Scientist: The target is a gluconate 2-dehydrogenase subunit 3 family protein from Myxococcales: MMNRRTVLFGLGGALVLGCAGAAGRLSMGYAVPAGDVPIGLSERELSIVRAIVEVLCPEEEGLPGGLALGVHQRIDEEVWSMPQALADDVRSAISALELIPLARYGSRLSRLSPERRVEAFEWMLARAPRVVGQAANALKQMCGLFWYARDETWAAIGYDGPWVKTPRPPPSSVAYAALLAERRGA

The starting design is a 65-residue minibinder: MSKKERVLLRFLKFFLGDDVDDDLDEETLKKAEFLFEFIHEHGFSSFSSLFKPFNFMLNFFFGKS

Here is the predicted structure of the unmutated complex.
């Protein structure tokens, strides 16, 4: 004879397993290539950032793509060097941008094809000044500012760079570079 | 359109959106070059140090009015 405890346990157990399965799937499939080192971000977060950089900073003739130029690694450095509260906000934004497209596109942002990923990102931008649009804009601005800061993008417009520029990286950038080299086994 | 103009147009469309006129006049090109050089000169700066002055200049040059 089946009693209420058996039925309730079965329904409760199925719900818990269903939620755990969904959470597990939403956490799976995040990897980064060798050489990419999550220091300020988790591996999952860096993988999501890679997917964003891939479509916002695409390679074009004469203009190297943002992934080739390490824009994702530069964003990892930025988060590493931020005050904790701001870094936590950026990490939350990355997670939100990954998951918001589920409601409209049926897939996580990083799992969308490049064309649909652009569409989803532009849709999220169109919600400005809402938190989603603000998050999307912040990530886009990081991508653009760090991408066009690279000397390689200057070559595309015929510049040799400033004649008298003397690079003086901040102490945090020097420290990060040392950590990155250590993690890569240099 | 020259390679330089194409890259600068793409740069402007990145930050201002696709409604940037594809036909760039000389004044617009000079503004784009200035912003591009600003980013390079401050490339080691933190995002927070770059974000506000860059967007202030971007809006000053190309803002709504």

Where do they meet?

Colleague: The binder's three helices cover a largely hydrophobic patch around the target's Leu145 and Tyr148, bordered by Glu60, Glu78, Asp151 and a proline-rich loop. All structures and outcomes here are computed predictions, untested by experiment. Each variant is built on and compared with the reference, the best design so far.

Scientist: What does R6K+R10A+E37K+H40K do?

Colleague: It ranks far worse, with no reliable placement on the target. In the reference, binder Arg10 forms a salt bridge with target Glu60, while binder Glu37 and His40 hydrogen-bond to target Tyr159 and Asp151 respectively. Alanine cannot keep that salt bridge, but the mutations come together, so the cause is uncertain.

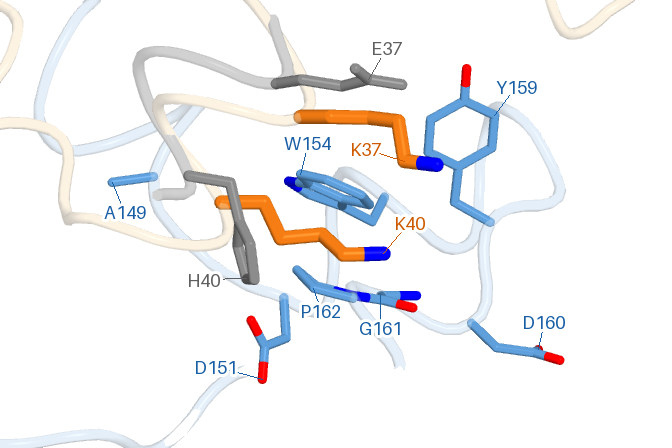
H40K and E37K overlaid on the earlier pose near target Asp151, Trp154 and Tyr159, with old side chains gray, new ones orange and target residues blue. These views use one predicted model apiece and draw its polar contacts as dashes; some don't hold up in repeat predictions, and the text doesn't count them.

Scientist: And E37D+E41Y+F44D+F54Y?

Colleague: The ranking holds about level. The shorter binder Asp37 loses the hydrogen bond to target Tyr159, and binder Asp44 only grazes the loop where phenylalanine lay against prolines. Binder Tyr41 reaches target Lys165, and binder Tyr54 still covers target Leu145. Gains and losses may cancel; the reference stays.

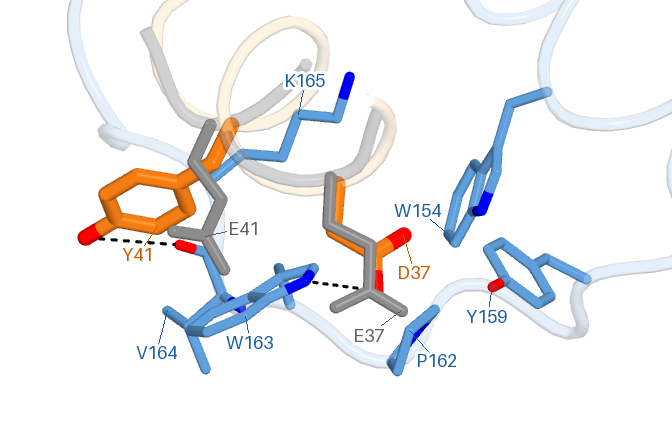
E37D and E41Y near target Trp154, Tyr159 and Lys165.

Scientist: How about F14W+E37N+I39M+F51M?

Colleague: That ranks much worse, and no dependable pose emerges. Binder Phe14 normally fits against the target's Leu56, Cys143 and Gly144. Tryptophan may be too bulky there, though the other mutations could contribute.

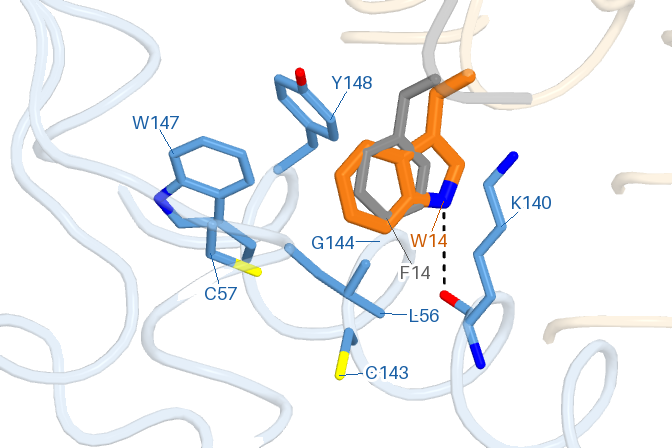
F14W beside target Leu56, Cys143, Gly144 and Tyr148.

Scientist: What happens with E33K+I39F?

Colleague: The modelled interaction gets far weaker, leaving the binder's position uncertain. The mutations remove binder Glu33, which hydrogen-bonds to target Tyr159, and put a ring where binder Ile39 nestles against target Leu145, Tyr148 and Ala149. Crowding is plausible, as is the cost of reversing a charge.

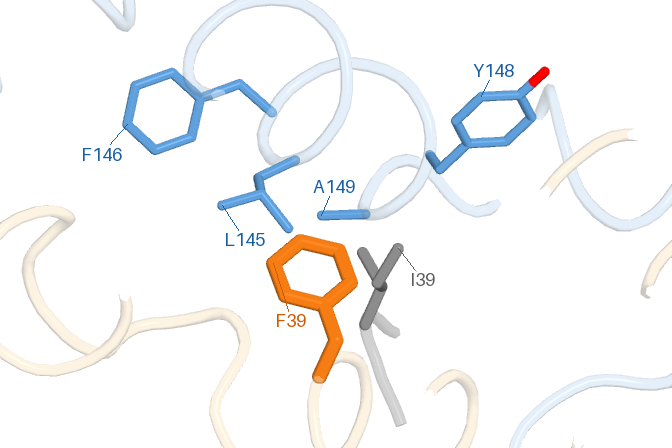
I39F near target Leu145, Tyr148 and Ala149.

Scientist: And E37V+F47Y?

Colleague: It ranks about the same, so neither is kept. Binder Tyr47 preserves phenylalanine's contacts with target Glu78, Gln141, Met142 and Leu145, suggesting room for a hydroxyl. Binder Val37 gives up the hydrogen bond but touches target Tyr159 and Trp163.

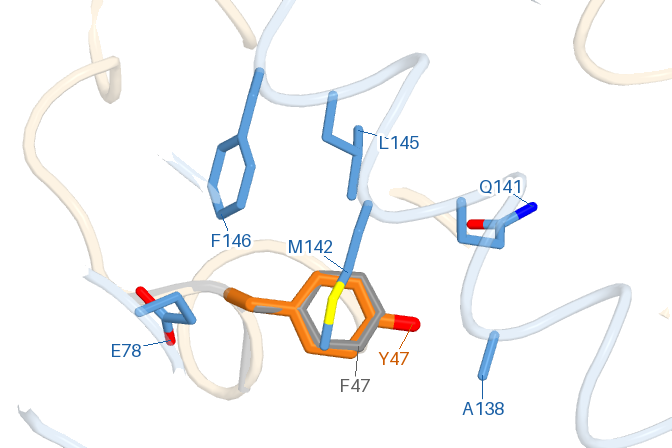
F47Y among target Glu78, Gln141, Met142 and Leu145.

Scientist: What about F36M+F51L?

Colleague: This ranks better and becomes the reference. Binder Met36 retains the packing against target Tyr148, Thr153 and Ile157 and adds a hydrogen bond from its backbone to target Trp154. Binder Leu51 still meets target Gln141. Slimmer, more flexible side chains may let the helices settle, but I cannot credit either alone.

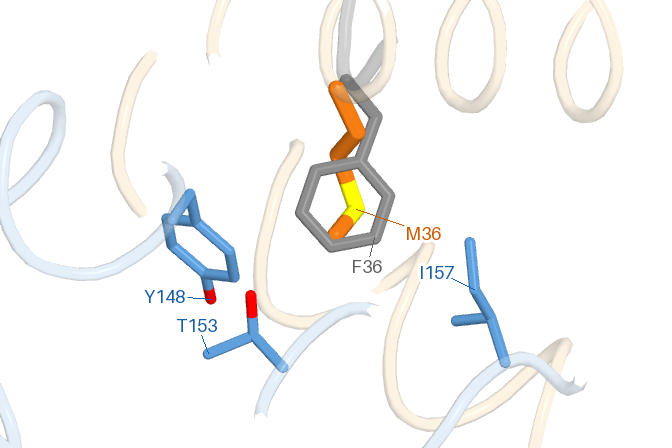
F36M against target Tyr148, Thr153 and Ile157.

Scientist: How does K4S+F14Y+F15S+L50I fare?

Colleague: Far worse in the ranking, without a trustworthy pose. Binder Phe15 covers target Gly144, Leu145 and Tyr148, which serine is too small and polar to do. Tyrosine at binder position 14 also brings a hydroxyl into a mostly nonpolar spot. Either could matter, as could altering binder Lys4 and Leu50, which touch target Ile157 and Leu145 respectively.

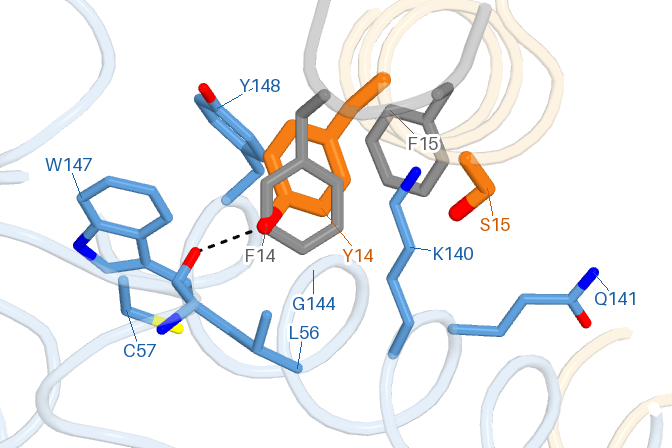
F14Y and F15S near target Leu56, Gly144 and Tyr148.

Scientist: And E37K+F44Y?

Colleague: The predicted interaction gets stronger, and both are carried forward. Binder Lys37 lies against target Tyr159, whereas glutamate touched Trp154. Binder Tyr44 keeps target Pro169 and Pro170 and trades Pro167 for Thr166. Aromatic rings suit proline surfaces, though these small shifts do not clearly explain the gain. E37K was also in the first variant, so it evidently isn't harmful in every setting.

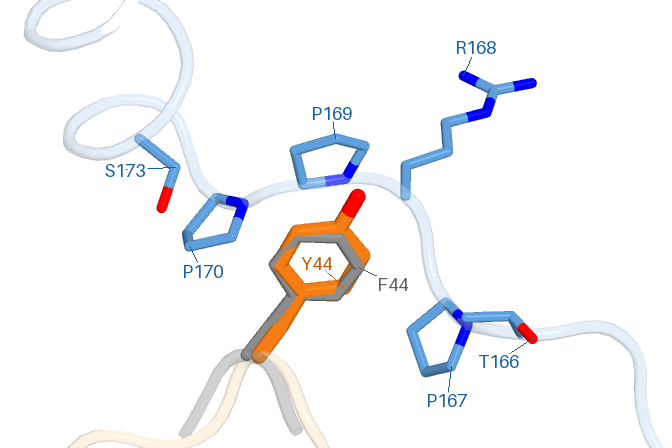
F44Y alongside target Thr166, Pro169 and Pro170.

Scientist: What comes of F11L+F47V?

Colleague: A much worse ranking. Binder Leu11 still touches target Tyr148 and adds a backbone hydrogen bond. Binder Val47 reaches target Phe146 but loses Gln141 and Leu145. Since tyrosine was tolerated there, position 47 may need a large ring, although losing the ring at 11 could also hurt.

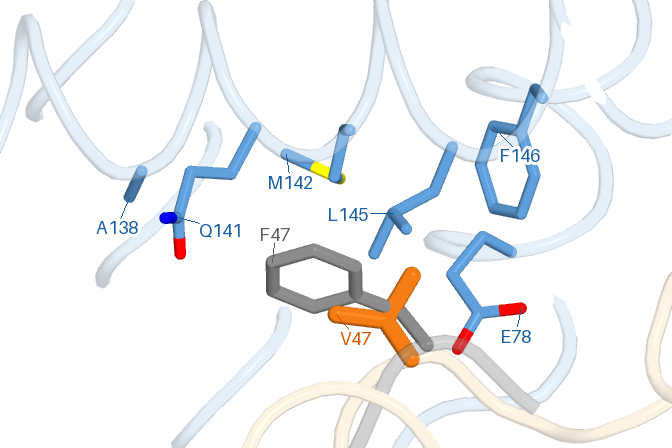
F47V near target Gln141, Met142, Leu145 and Phe146.

Scientist: And R10W+I39Y?

Colleague: The computed interaction weakens sharply. Binder Trp10 has no lasting contact, forfeiting arginine's salt bridge to target Glu60 and hydrogen bond to the target Pro58 backbone. Binder Tyr39 keeps only target Leu145, which binder Phe15 and Leu50 now leave. The whole interface seems to shift, perhaps through a lost anchor, crowding or both.

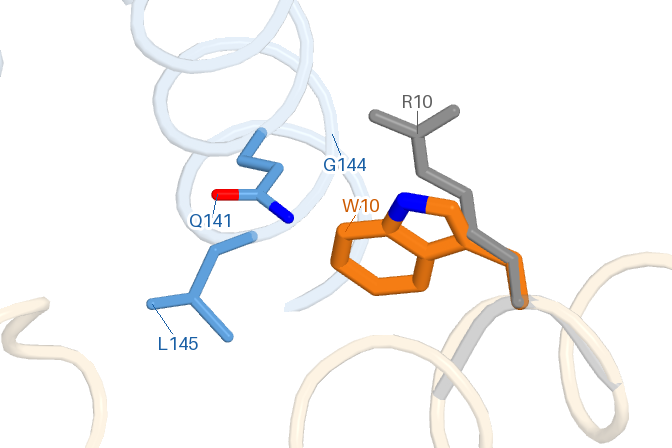
R10W with the old binder overlaid on the new pose, near target Gln141, Gly144 and Leu145.

Scientist: What does I39R+F54A give?

Colleague: It ranks far worse, with no convincing placement. Arginine brings a long, charged side chain to the nonpolar spot at binder position 39, while alanine removes binder Phe54's cover of target Leu145. Both probably disturb the hydrophobic center.

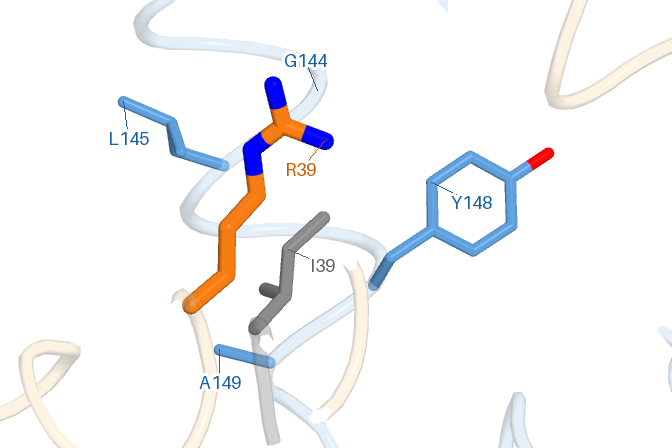
I39R by target Leu145, Tyr148 and Ala149.

Scientist: How about K37M+N55T?

Colleague: The ranking is essentially unchanged, and the reference stands. Binder Met37 swaps target Tyr159 for Trp154 and Trp163, while binder Thr55 loses asparagine's hydrogen bond to target Gln141. That bond may be dispensable, or the new packing may offset it.

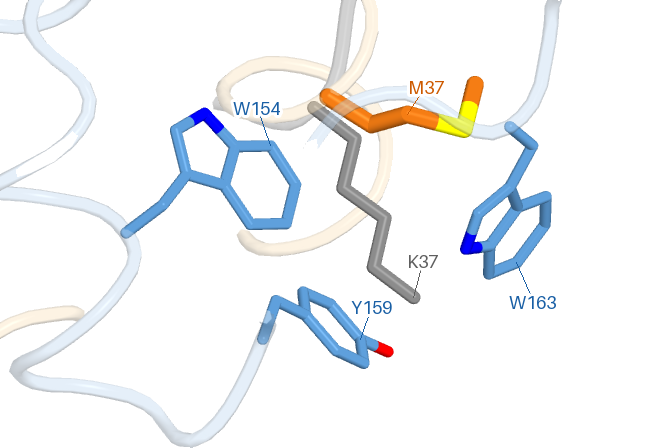
K37M near target Trp154, Tyr159 and Trp163.

Scientist: And F15T+E41I?

Colleague: That variant ranks much worse. Binder Thr15 loses phenylalanine's hold on target Gly144, Leu145 and Tyr148. Binder Ile41 touches target Trp163 but cannot make glutamate's hydrogen bond to Tyr159. Both variants with a small polar residue at binder position 15 fare badly, so I suspect the missing ring.

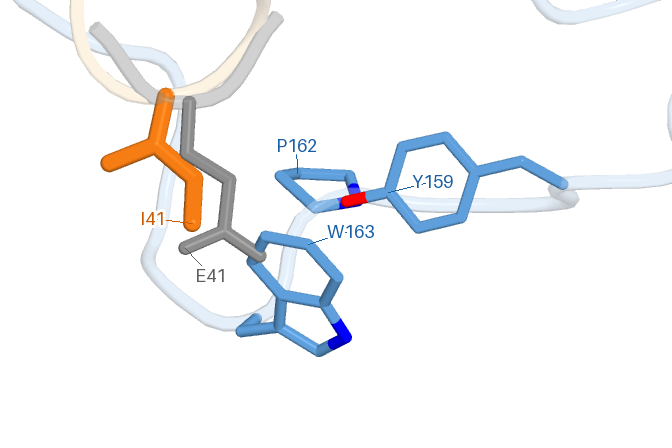
E41I near target Tyr159, Pro162 and Trp163.

Scientist: What about K4R+S46I?

Colleague: It ranks worse. Binder Arg4 meets target Ile157 as lysine did, and binder Ile46, like serine, only brushes target Glu78. Nearby, binder Ser45 loses its backbone hydrogen bond to target Arg74. The branched isoleucine may distort that binder loop, but the contacts do not settle it.

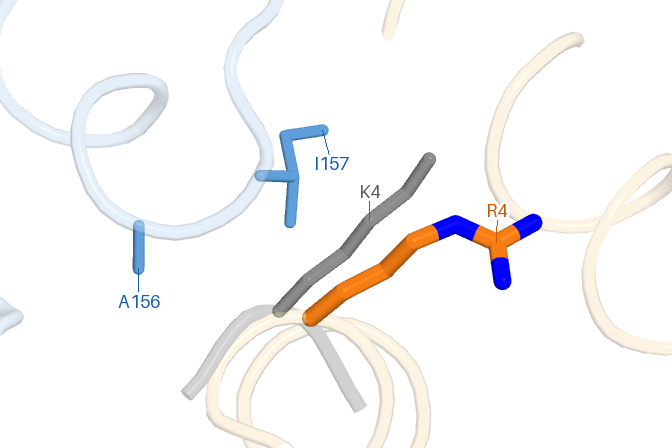
K4R beside target Ala156 and Ile157.

Scientist: And I39V+E41S+P53G+F60S?

Colleague: The modelled interaction gets stronger, making this the reference. Binder Val39 keeps isoleucine's contacts with less bulk. Binder Ser41 leaves target Tyr159 and Pro162 to hydrogen-bond with the backbone of Trp163, whose side chain now also meets binder Lys37. Binder positions 53 and 60 have no steady contact before or after, so any effect is probably indirect. No single mutation can be credited.

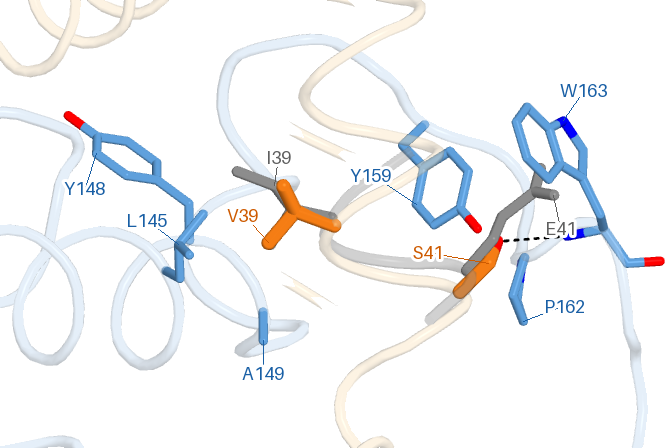
I39V and E41S near target Leu145, Tyr148, Ala149 and Trp163.

Scientist: Which design is best overall?

Colleague: That one, which ranks far better than the start and has a confidently predicted interface. It carries F36M+E37K+I39V+E41S+F44Y+F51L+P53G+F60S: MSKKERVLLRFLKFFLGDDVDDDLDEETLKKAEFLMKFVHSHGYSSFSSLLKGFNFMLNSFFGKS

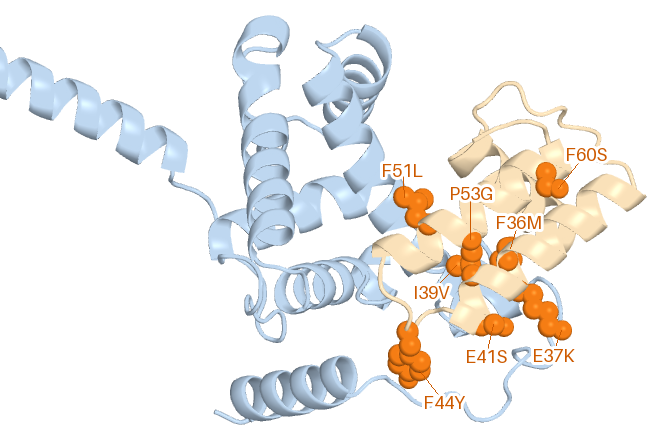
The final complex, with the target pale blue, the binder pale orange and side chains that differ from the start as orange spheres.

Scientist: So what does this target want from a binder?

Colleague: The predictions favor close hydrophobic cover of the target helix bearing Gly144, Leu145 and Tyr148. On the binder, that means phenylalanines at 11, 14 and 15, an aromatic ring at 47, compact valine or isoleucine at 39, and methionine at 36 together with leucine at 51, with Leu50 and Phe54 completing the patch.

Around the edge, they favor keeping binder Arg10 against target Glu60 and binder His40 against target Asp151. The best design also has Ser41 at the target Trp163 backbone and Tyr44 on the target's prolines. Binder position 37 accepts varied side chains.

They argue against bulky or charged residues at binder position 39, small polar ones at 15, enlarging Phe14, shrinking Phe47 and replacing Arg10. Because the mutations always come in groups, each of these preferences remains an inference.